The binder covers a largely helical face of an SCP2 domain-containing protein from Thermodesulfobacteriota. Part of this surface is a patch of basic side chains, and part is a greasy stretch rich in methionine. The binder, an 82-residue minibinder, lays two helices and their connecting loop across both. All structures and binding effects here come from computation, not measurement.

Target sequence: MTPSTVQEVFDGMPGAFRAHKAEGVQMVFQFHITGDESGDWSVSIADGQCAVNPGTHPDPTTTLTLSDKNWLKLVAGKLNPAMALMTGKLKIGGDMMAAQRLGSLFKLG

Starting binder: SERERLLELIAENEQDVAQDEIDLRSLRRDLRDARAGRSKSPLTLRQRRELIAATKALLRDAKFFVRKFKRRLRAVERRAAQ

Backbone model:
């Protein structure tokens, strides 16, 4: 089932979480979504758990900036995360390794 | 069942392996093109190398989980045969 809105994507992220990939992981991903469905969401990973909250987190490990349309394409499997980074459709602040791990922590596509 | 869950985890990680290998080929091609002055990517050479290293780590991780879950599946199947 493919989400059709940015809100639906973030609502579904805890259910898409791959707990076996998260052993020992403590990270906070801050999303800055631009476009018509713009907004900020944080995704916190700790103790094998995933929590998603609207708004900005005071101390994110990594920030991710991309348009609403590109975010929807990425979660639908229509935009490859590595290619999005290479073409500038996804911008990363902070740790590149942590950002790439995001793709393994969630079953996107 | 535990067997069904293990089969799902194996399939998921095998998909990860396949995708990570595709990504590595593309990223390595881009690095070669960048060194030759032919890449249009906004990434620096350092960022390209970091992305390749991160993707290699993901590939190793996915292969590890394929082996781990296959080993556990065999143990589950042996117990069911007793």
């Amino acid at each position: 089932m493919t989400p059709s809105t940015v809100q639906e994507v973030f609502d579904g992220m805890p259910g898409a979480f791959r707990a076996h990939k998260a052993e020992g992981v403590q990270m906070v991903f801050q999303f800055h979504i631009t476009g018509d469905e713009s907004g900020d969401w944080s995704v916190s990973i700790a103790d094998g758990q995933c929590a998603v909250n609207p708004g900005t987190h005071p101390d994110p490990t990594t920030t991710l900036t991309l348009s609403d349309k590109n975010w929807l394409k990425l979660v639908a499997g229509k935009l490859n995360p590595a290619m999005a980074l290479m073409t500038g459709k996804l911008k990363i602040g902070g740790d590149m390794m942590a950002a790439q791990r995001l793709g393994s922590l969630f079953k996107l596509g | 069942s535990e067997r069904e869950r293990l089969l799902e985890l194996i399939a998921e990680n095998e998909q990860d392996v396949a995708q990570d290998e595709i990504d590595l080929r593309s990223l390595r091609r881009d690095l070669r093109d960048a060194r030759a002055g032919r890449s249009k990517s906004p990434l620096t050479l350092r960022q390209r190398r970091e992305l390749i290293a991160a993707t290699k780590a993901l590939l190793r991780d996915a292969k590890f989980f394929v082996r781990k879950f296959k080993r556990r599946l065999r143990a589950v199947e042996r117990r069911a045969a007793q």

Each mutant is built on the reference, the best design so far, and compared with it. Swaps always refer to the binder.

## Mutant 1

What does D16W/L51F do to the starting design?

Predicted affinity is far lower, and no reliable bound structure emerges. In the reference, binder Asp16 on helix 1 forms salt bridges with target Arg18 and Lys21, while binder Leu51 on helix 2 rests against target Leu85 and Gln100. Tryptophan cannot supply the charge, and phenylalanine may be too bulky. Either could be responsible.

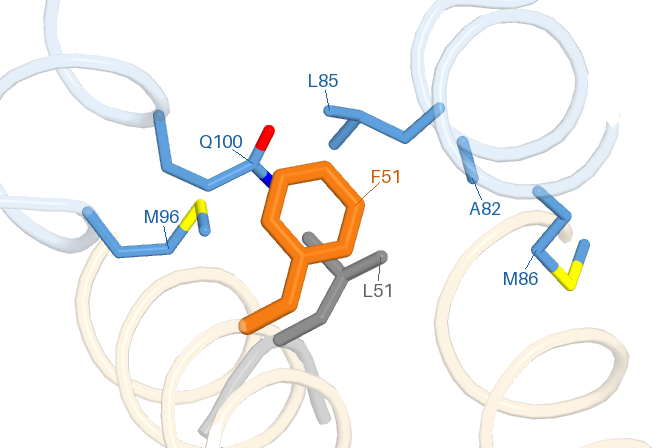
L51F is shown near target Leu85, Met96 and Gln100, with the old side chain gray, the new one orange and target residues blue. In every panel, a dashed line is a polar contact in that particular model; the discussion ignores those that don't recur across predictions.

## Mutant 2

How does S26L/A53R compare?

It is superior by the score and becomes the reference. Position 26 on helix 1 touches target Met83 before and after, and leucine plausibly suits that greasy neighbor better than serine. Binder Ala53 on helix 2 only grazed target Met97, and the arginine finds no steady partner here. Binder Leu58 also gains target Arg101, while Leu9 and Pro42 lose packing, so the credit is hard to assign.

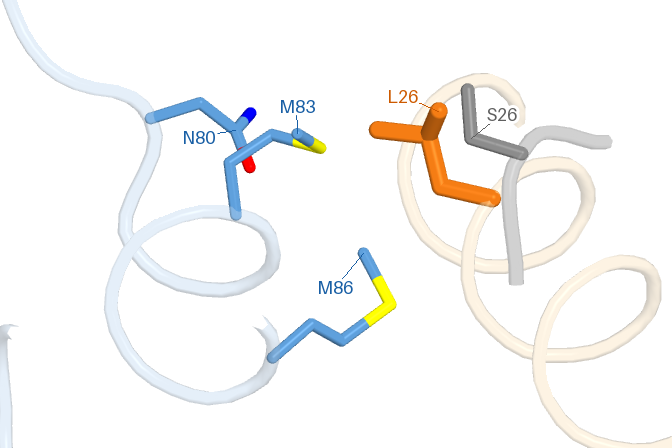
S26L is shown with target Asn80, Met83 and Met86.

## Mutant 3

What follows from D16T/L51Q?

The mutant is far inferior by the score. Binder Thr16 has no lasting contact to replace the two salt bridges. Binder Gln51 keeps target Leu85 and makes a backbone hydrogen bond to target Gln100, but loses target Met96. Lost charge pairing and a polar group in a greasy site are both plausible costs.

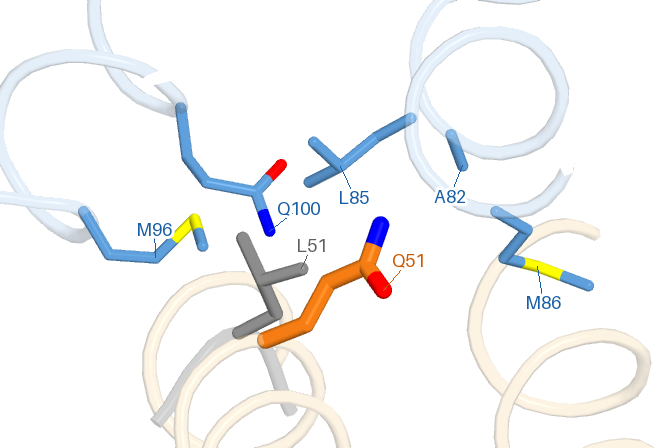
L51Q is shown with target Leu85, Met96 and Gln100.

## Mutant 4

Where does N13D/L27I/D30A/L43F leave the design?

Its predicted affinity is lower. On helix 1, binder Asp13 trades asparagine's hydrogen bond to target Lys21 for salt bridges with Arg18 and Lys21. Binder Ile27 adds target Met86, Ala30 keeps it, and Phe43 in the loop reaches target Met96. However, binder Ser41 loses its packing on Met86, and Gln47 and Glu50 lose Met96. Local gains may have come at the neighbors' expense.

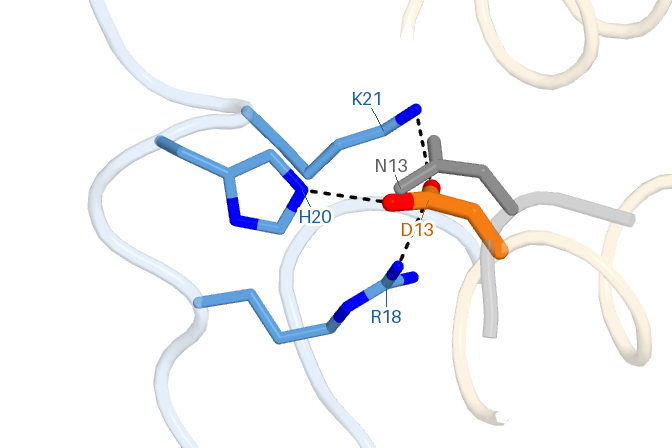
N13D is shown with target Arg18, His20 and Lys21.

## Mutant 5

What is the effect of E50F/A62I on helix 2?

Predicted affinity is much lower, with no dependable placement on the target. Binder Glu50 lay against target Met96, and binder Ala62 just brushed target Lys21. Both replacements add hydrophobic bulk, which might crowd the interface, but without a trustworthy structure that is a guess.

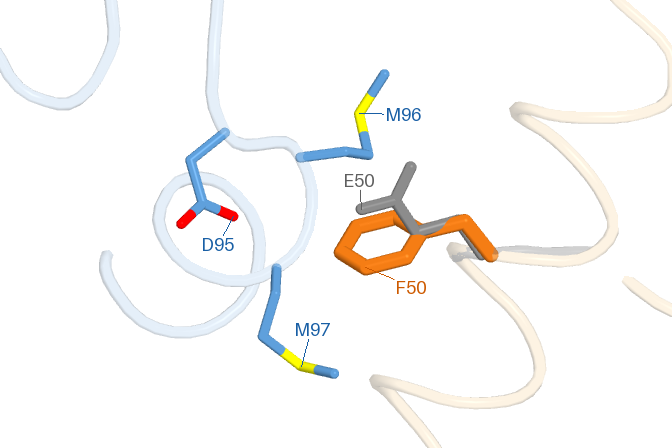
E50F is shown near target Asp95, Met96 and Met97, with the mutant laid onto the earlier design's pose.

## Mutant 6

How does Q47V/F65S fare?

By the score it is far inferior, and its binding mode is uncertain. On helix 2, binder Gln47 touched target Met96, and Phe65 covered target His20 and Lys21. Valine has less reach, and serine cannot replace a broad ring, so the helix probably loses support at two separate places.

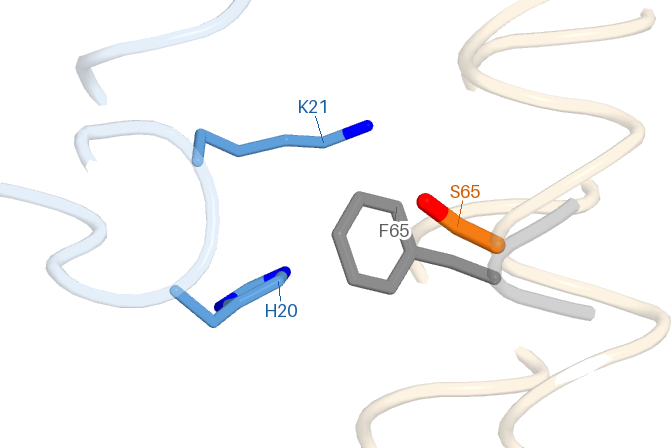
F65S is shown with target His20 and Lys21.

## Mutant 7

What happens with E12R/L26A?

Predicted affinity ends up far lower. Binder Glu12 on helix 1 formed a salt bridge with target Lys107, and arginine now puts a positive charge beside that lysine. Binder Ala26 still touches target Met83, though with less surface to offer. Repulsion is a likely contributor, and binder Asn13 also loses its hydrogen bond to target His20.

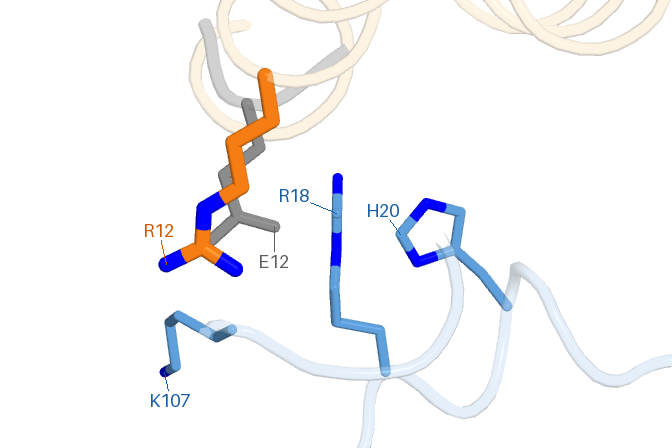
E12R is shown with target Arg18, His20 and Lys107.

## Mutant 8

What comes of L9S/D30W on helix 1?

This pair is inferior by the score, by a wide margin. Binder Leu9 only skimmed target His20, and serine makes no steady contact. Binder Trp30 sits on target Met86 as aspartate did, but the loop's Ser41 and Pro42 lose their packing on target Met86 and Gly88, respectively. The large ring may displace the loop.

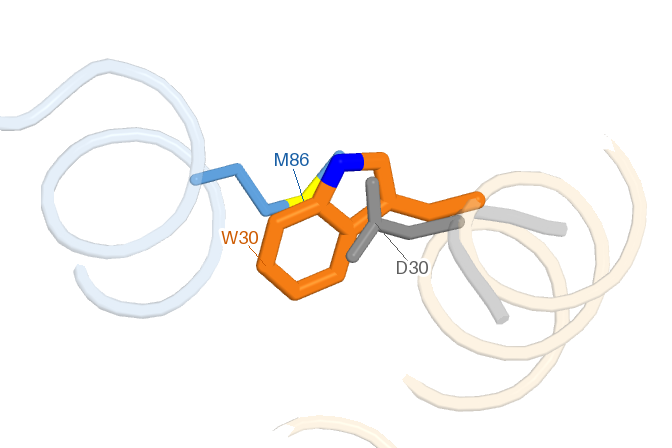
D30W is shown with target Met86.

## Mutant 9

How does the design respond to L43M/F69L?

Its predicted affinity is much lower. In the loop, binder Met43 keeps leucine's contacts with target Leu85 and Met86. On helix 2, binder Leu69 no longer holds target His20 as phenylalanine did. The hydrogen bond from binder Asn13 to His20 and the salt bridge from binder Asp61 to target Lys21 also vanish, suggesting that the ring helps seat this end of the binder.

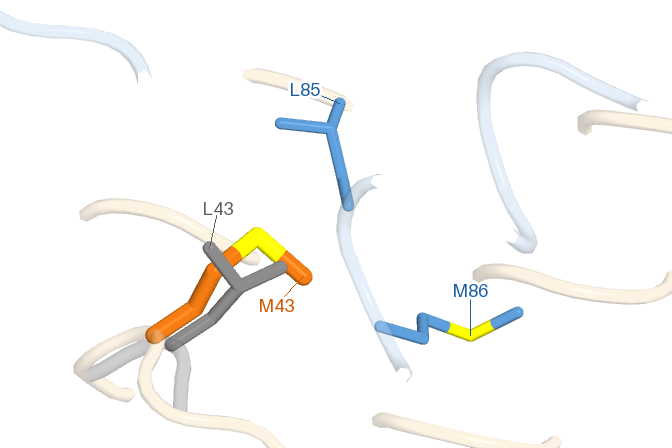
L43M is shown with target Leu85 and Met86.

## Mutant 10

What does A54D/F65L bring?

The result is far inferior by the score, and no convincing complex is predicted. Binder Ala54 on helix 2 sat against target Met97 and Gln100, where a larger, charged side chain may be hard to bury. Leucine at binder position 65 stays hydrophobic but gives up the flat face that met target His20 and Lys21.

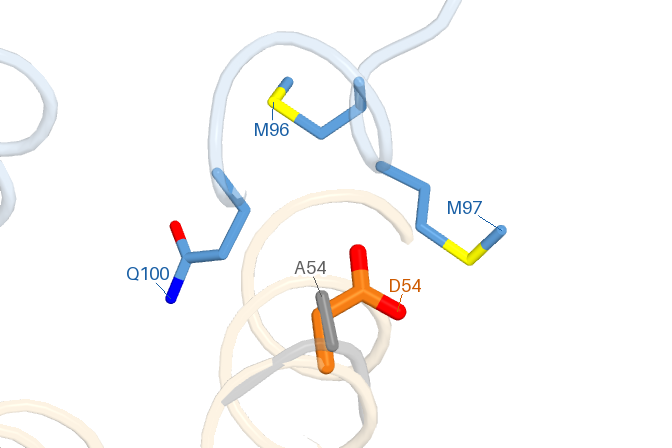
A54D is shown with target Met96, Met97 and Gln100.

## Mutant 11

How does E12R/L27G turn out?

Predicted affinity is far lower, and the binder's position cannot be trusted. Arginine again replaces the acid that paired with target Lys107. Glycine removes the side chain of binder Leu27, which touched target Ala82, and may loosen helix 1. Both mutants with Arg12 fare badly, consistent with repulsion, though neither tests it alone.

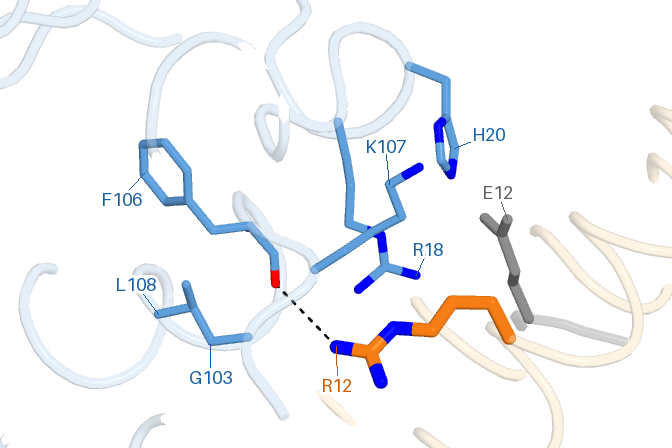
E12R is shown with target Arg18, His20, Phe106 and Lys107.

## Mutant 12

What is the outcome of S41A/A54G?

Predicted affinity is higher, and both swaps enter the reference. In the loop, binder Ala41 gives up serine's hydrogen bond to the backbone of target Met86 but still leans on that residue. Binder Gly54 only grazes target Met97 and Gln100. Binder Pro42 gains Met86 and Leu51 gains a backbone hydrogen bond to Gln100, although Leu43 loses target Leu85. Smaller side chains may let the binder settle closer.

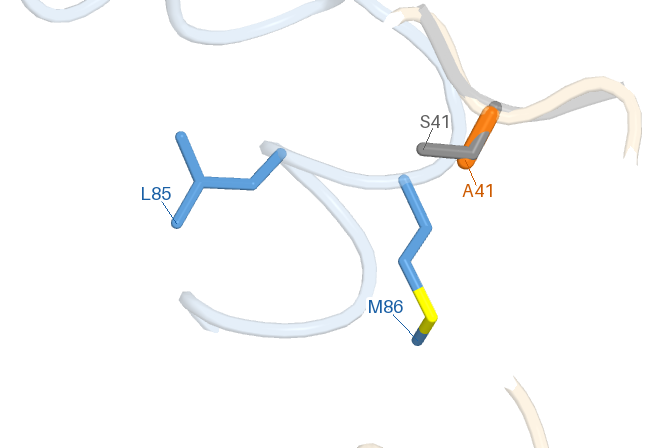
S41A is shown with target Leu85 and Met86.

## Mutant 13

How does Q19V/E50Q/A57I/D61E measure up?

It is superior by the score, so all four swaps are carried forward. Binder Glu61 on helix 2 forms a salt bridge with target Arg101, whereas the shorter aspartate paired with Lys21. The rest is subtle: binder Val19 drops a faint contact with target Asn80, Gln50 stays lightly against target Met96, Met97 and Gln100, and Ile57 begins to brush Met97 and Arg101. The new pairing may help, but it is not isolated.

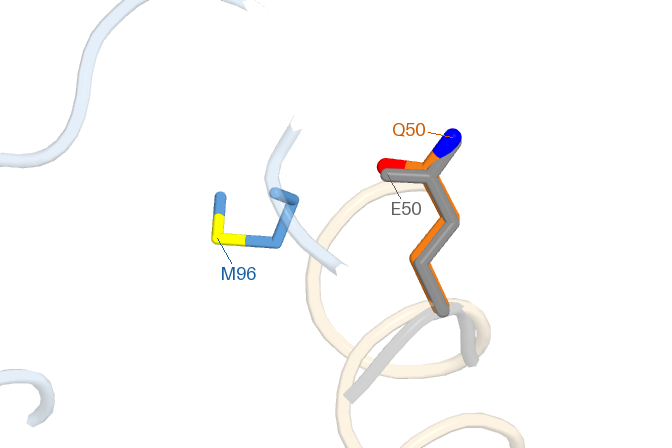
E50Q is shown with target Met96.

## Mutant 14

What does N13Y/Q47I change?

Predicted affinity is lower. Binder Tyr13 lies against target Lys21 but lacks asparagine's hydrogen bonds to His20 and Lys21. Binder Ile47 retains target Met96. Binder Phe65 also loses both His20 and Lys21, perhaps because the tyrosine intrudes on its space.

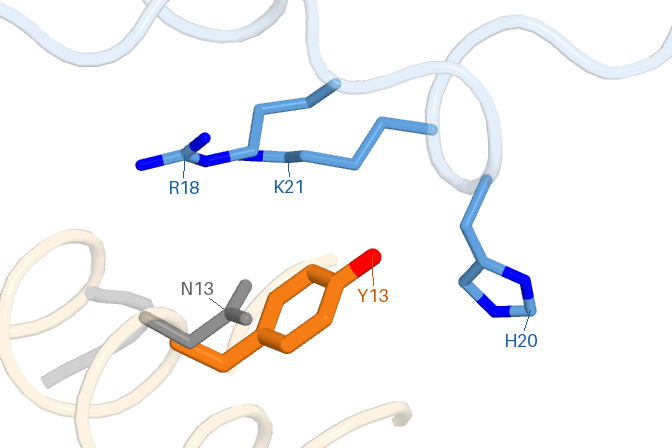
N13Y is shown with target Arg18, His20 and Lys21.

## Mutant 15

How does D16L/D30I perform?

The score places it as far inferior. Binder Leu16 touches target Ser104 instead of pairing with Arg18 and Lys21, while binder Ile30 stays on target Met86. Packing is gained and lost elsewhere, but nonpolar contact apparently cannot make up for the missing salt bridges.

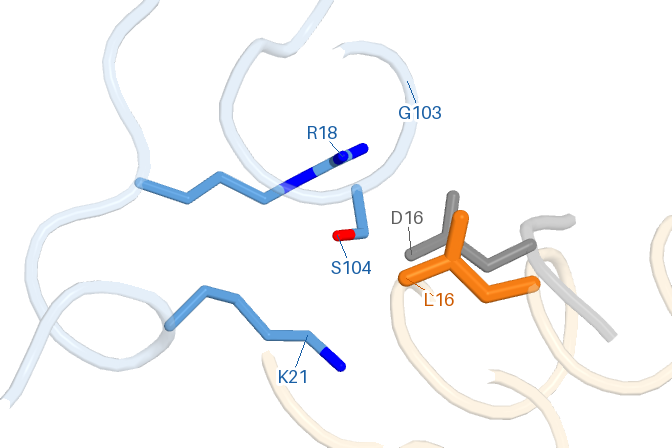
D16L is shown with target Arg18, Lys21 and Ser104.

## Mutant 16

What results from D20Y/F65H?

This mutant has lower predicted affinity. Binder Asp20 on helix 1 had no steady partner, and tyrosine only skims target Ser104. Binder His65 keeps target His20 but loses Lys21. A smaller, more polar ring may be a partial substitute for phenylalanine: the setback is milder than with serine or leucine, though the accompanying swaps differ.

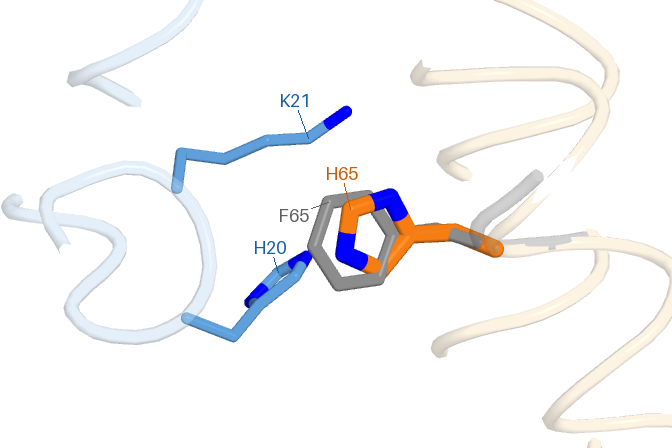
F65H is shown with target His20 and Lys21.

## Mutant 17

Where does D16G/G54D stand?

It is far inferior by the score. Binder Gly16 has no side chain to pair with target Arg18 and Lys21. Binder Asp54 presses on target Met97 and Gln100 more than glycine did, but brings a charge with no evident partner. Binder Phe65 also loses target His20. Both swaps echo earlier setbacks, so either may matter.

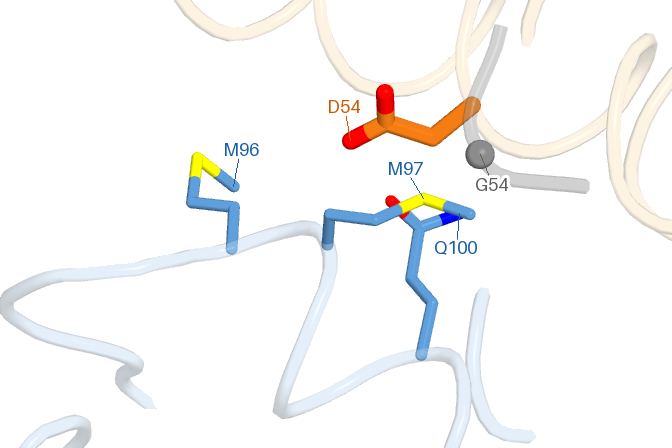
G54D is shown with target Met96, Met97 and Gln100.

## The best design

Mutant 13 is the best overall, carrying Q19V/S26L/S41A/E50Q/A53R/A54G/A57I/D61E. Its predicted affinity is far higher than the starting design's, and its interface is modelled with confidence.

Final binder: SERERLLELIAENEQDVAVDEIDLRLLRRDLRDARAGRSKAPLTLRQRRQLIRGTKILLREAKFFVRKFKRRLRAVERRAAQ

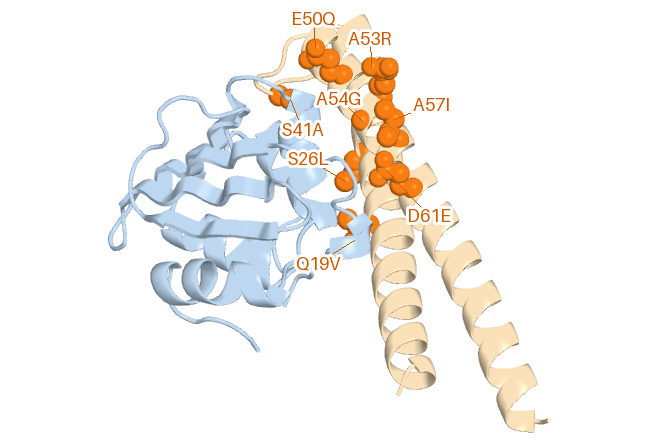
The final complex is shown with the target pale blue, the binder pale orange and side chains that differ from the start as orange spheres.

## What this target wants

Because swaps always came in groups, preferences at single positions are inferences. At the basic patch, the predictions favor binder acids: Asp16 for target Arg18 and Lys21, Glu12 for Arg18 and Lys107, and Glu61 for Arg101. Every mutant lacking Asp16 or Glu12 fares far worse. Nearby, they favor binder Asn13 for hydrogen bonds to target His20 and Lys21, with Phe65 covering both and Phe69 on His20.

On the greasy stretch, they favor moderate nonpolar side chains: binder Leu26 on target Met83, Leu27 on Ala82, Ala41 and Pro42 on Met86, and Leu51 on Leu85, Met96 and Gln100. Binder position 54 does best when very small. Even beside methionines, the best design keeps binder Asp30 and Gln47.

The predictions argue against a positive charge at binder position 12, an uncharged residue at 16, aspartate at 54, aromatic bulk at 30, 50 or 51, and giving up the phenylalanines at 65 and 69.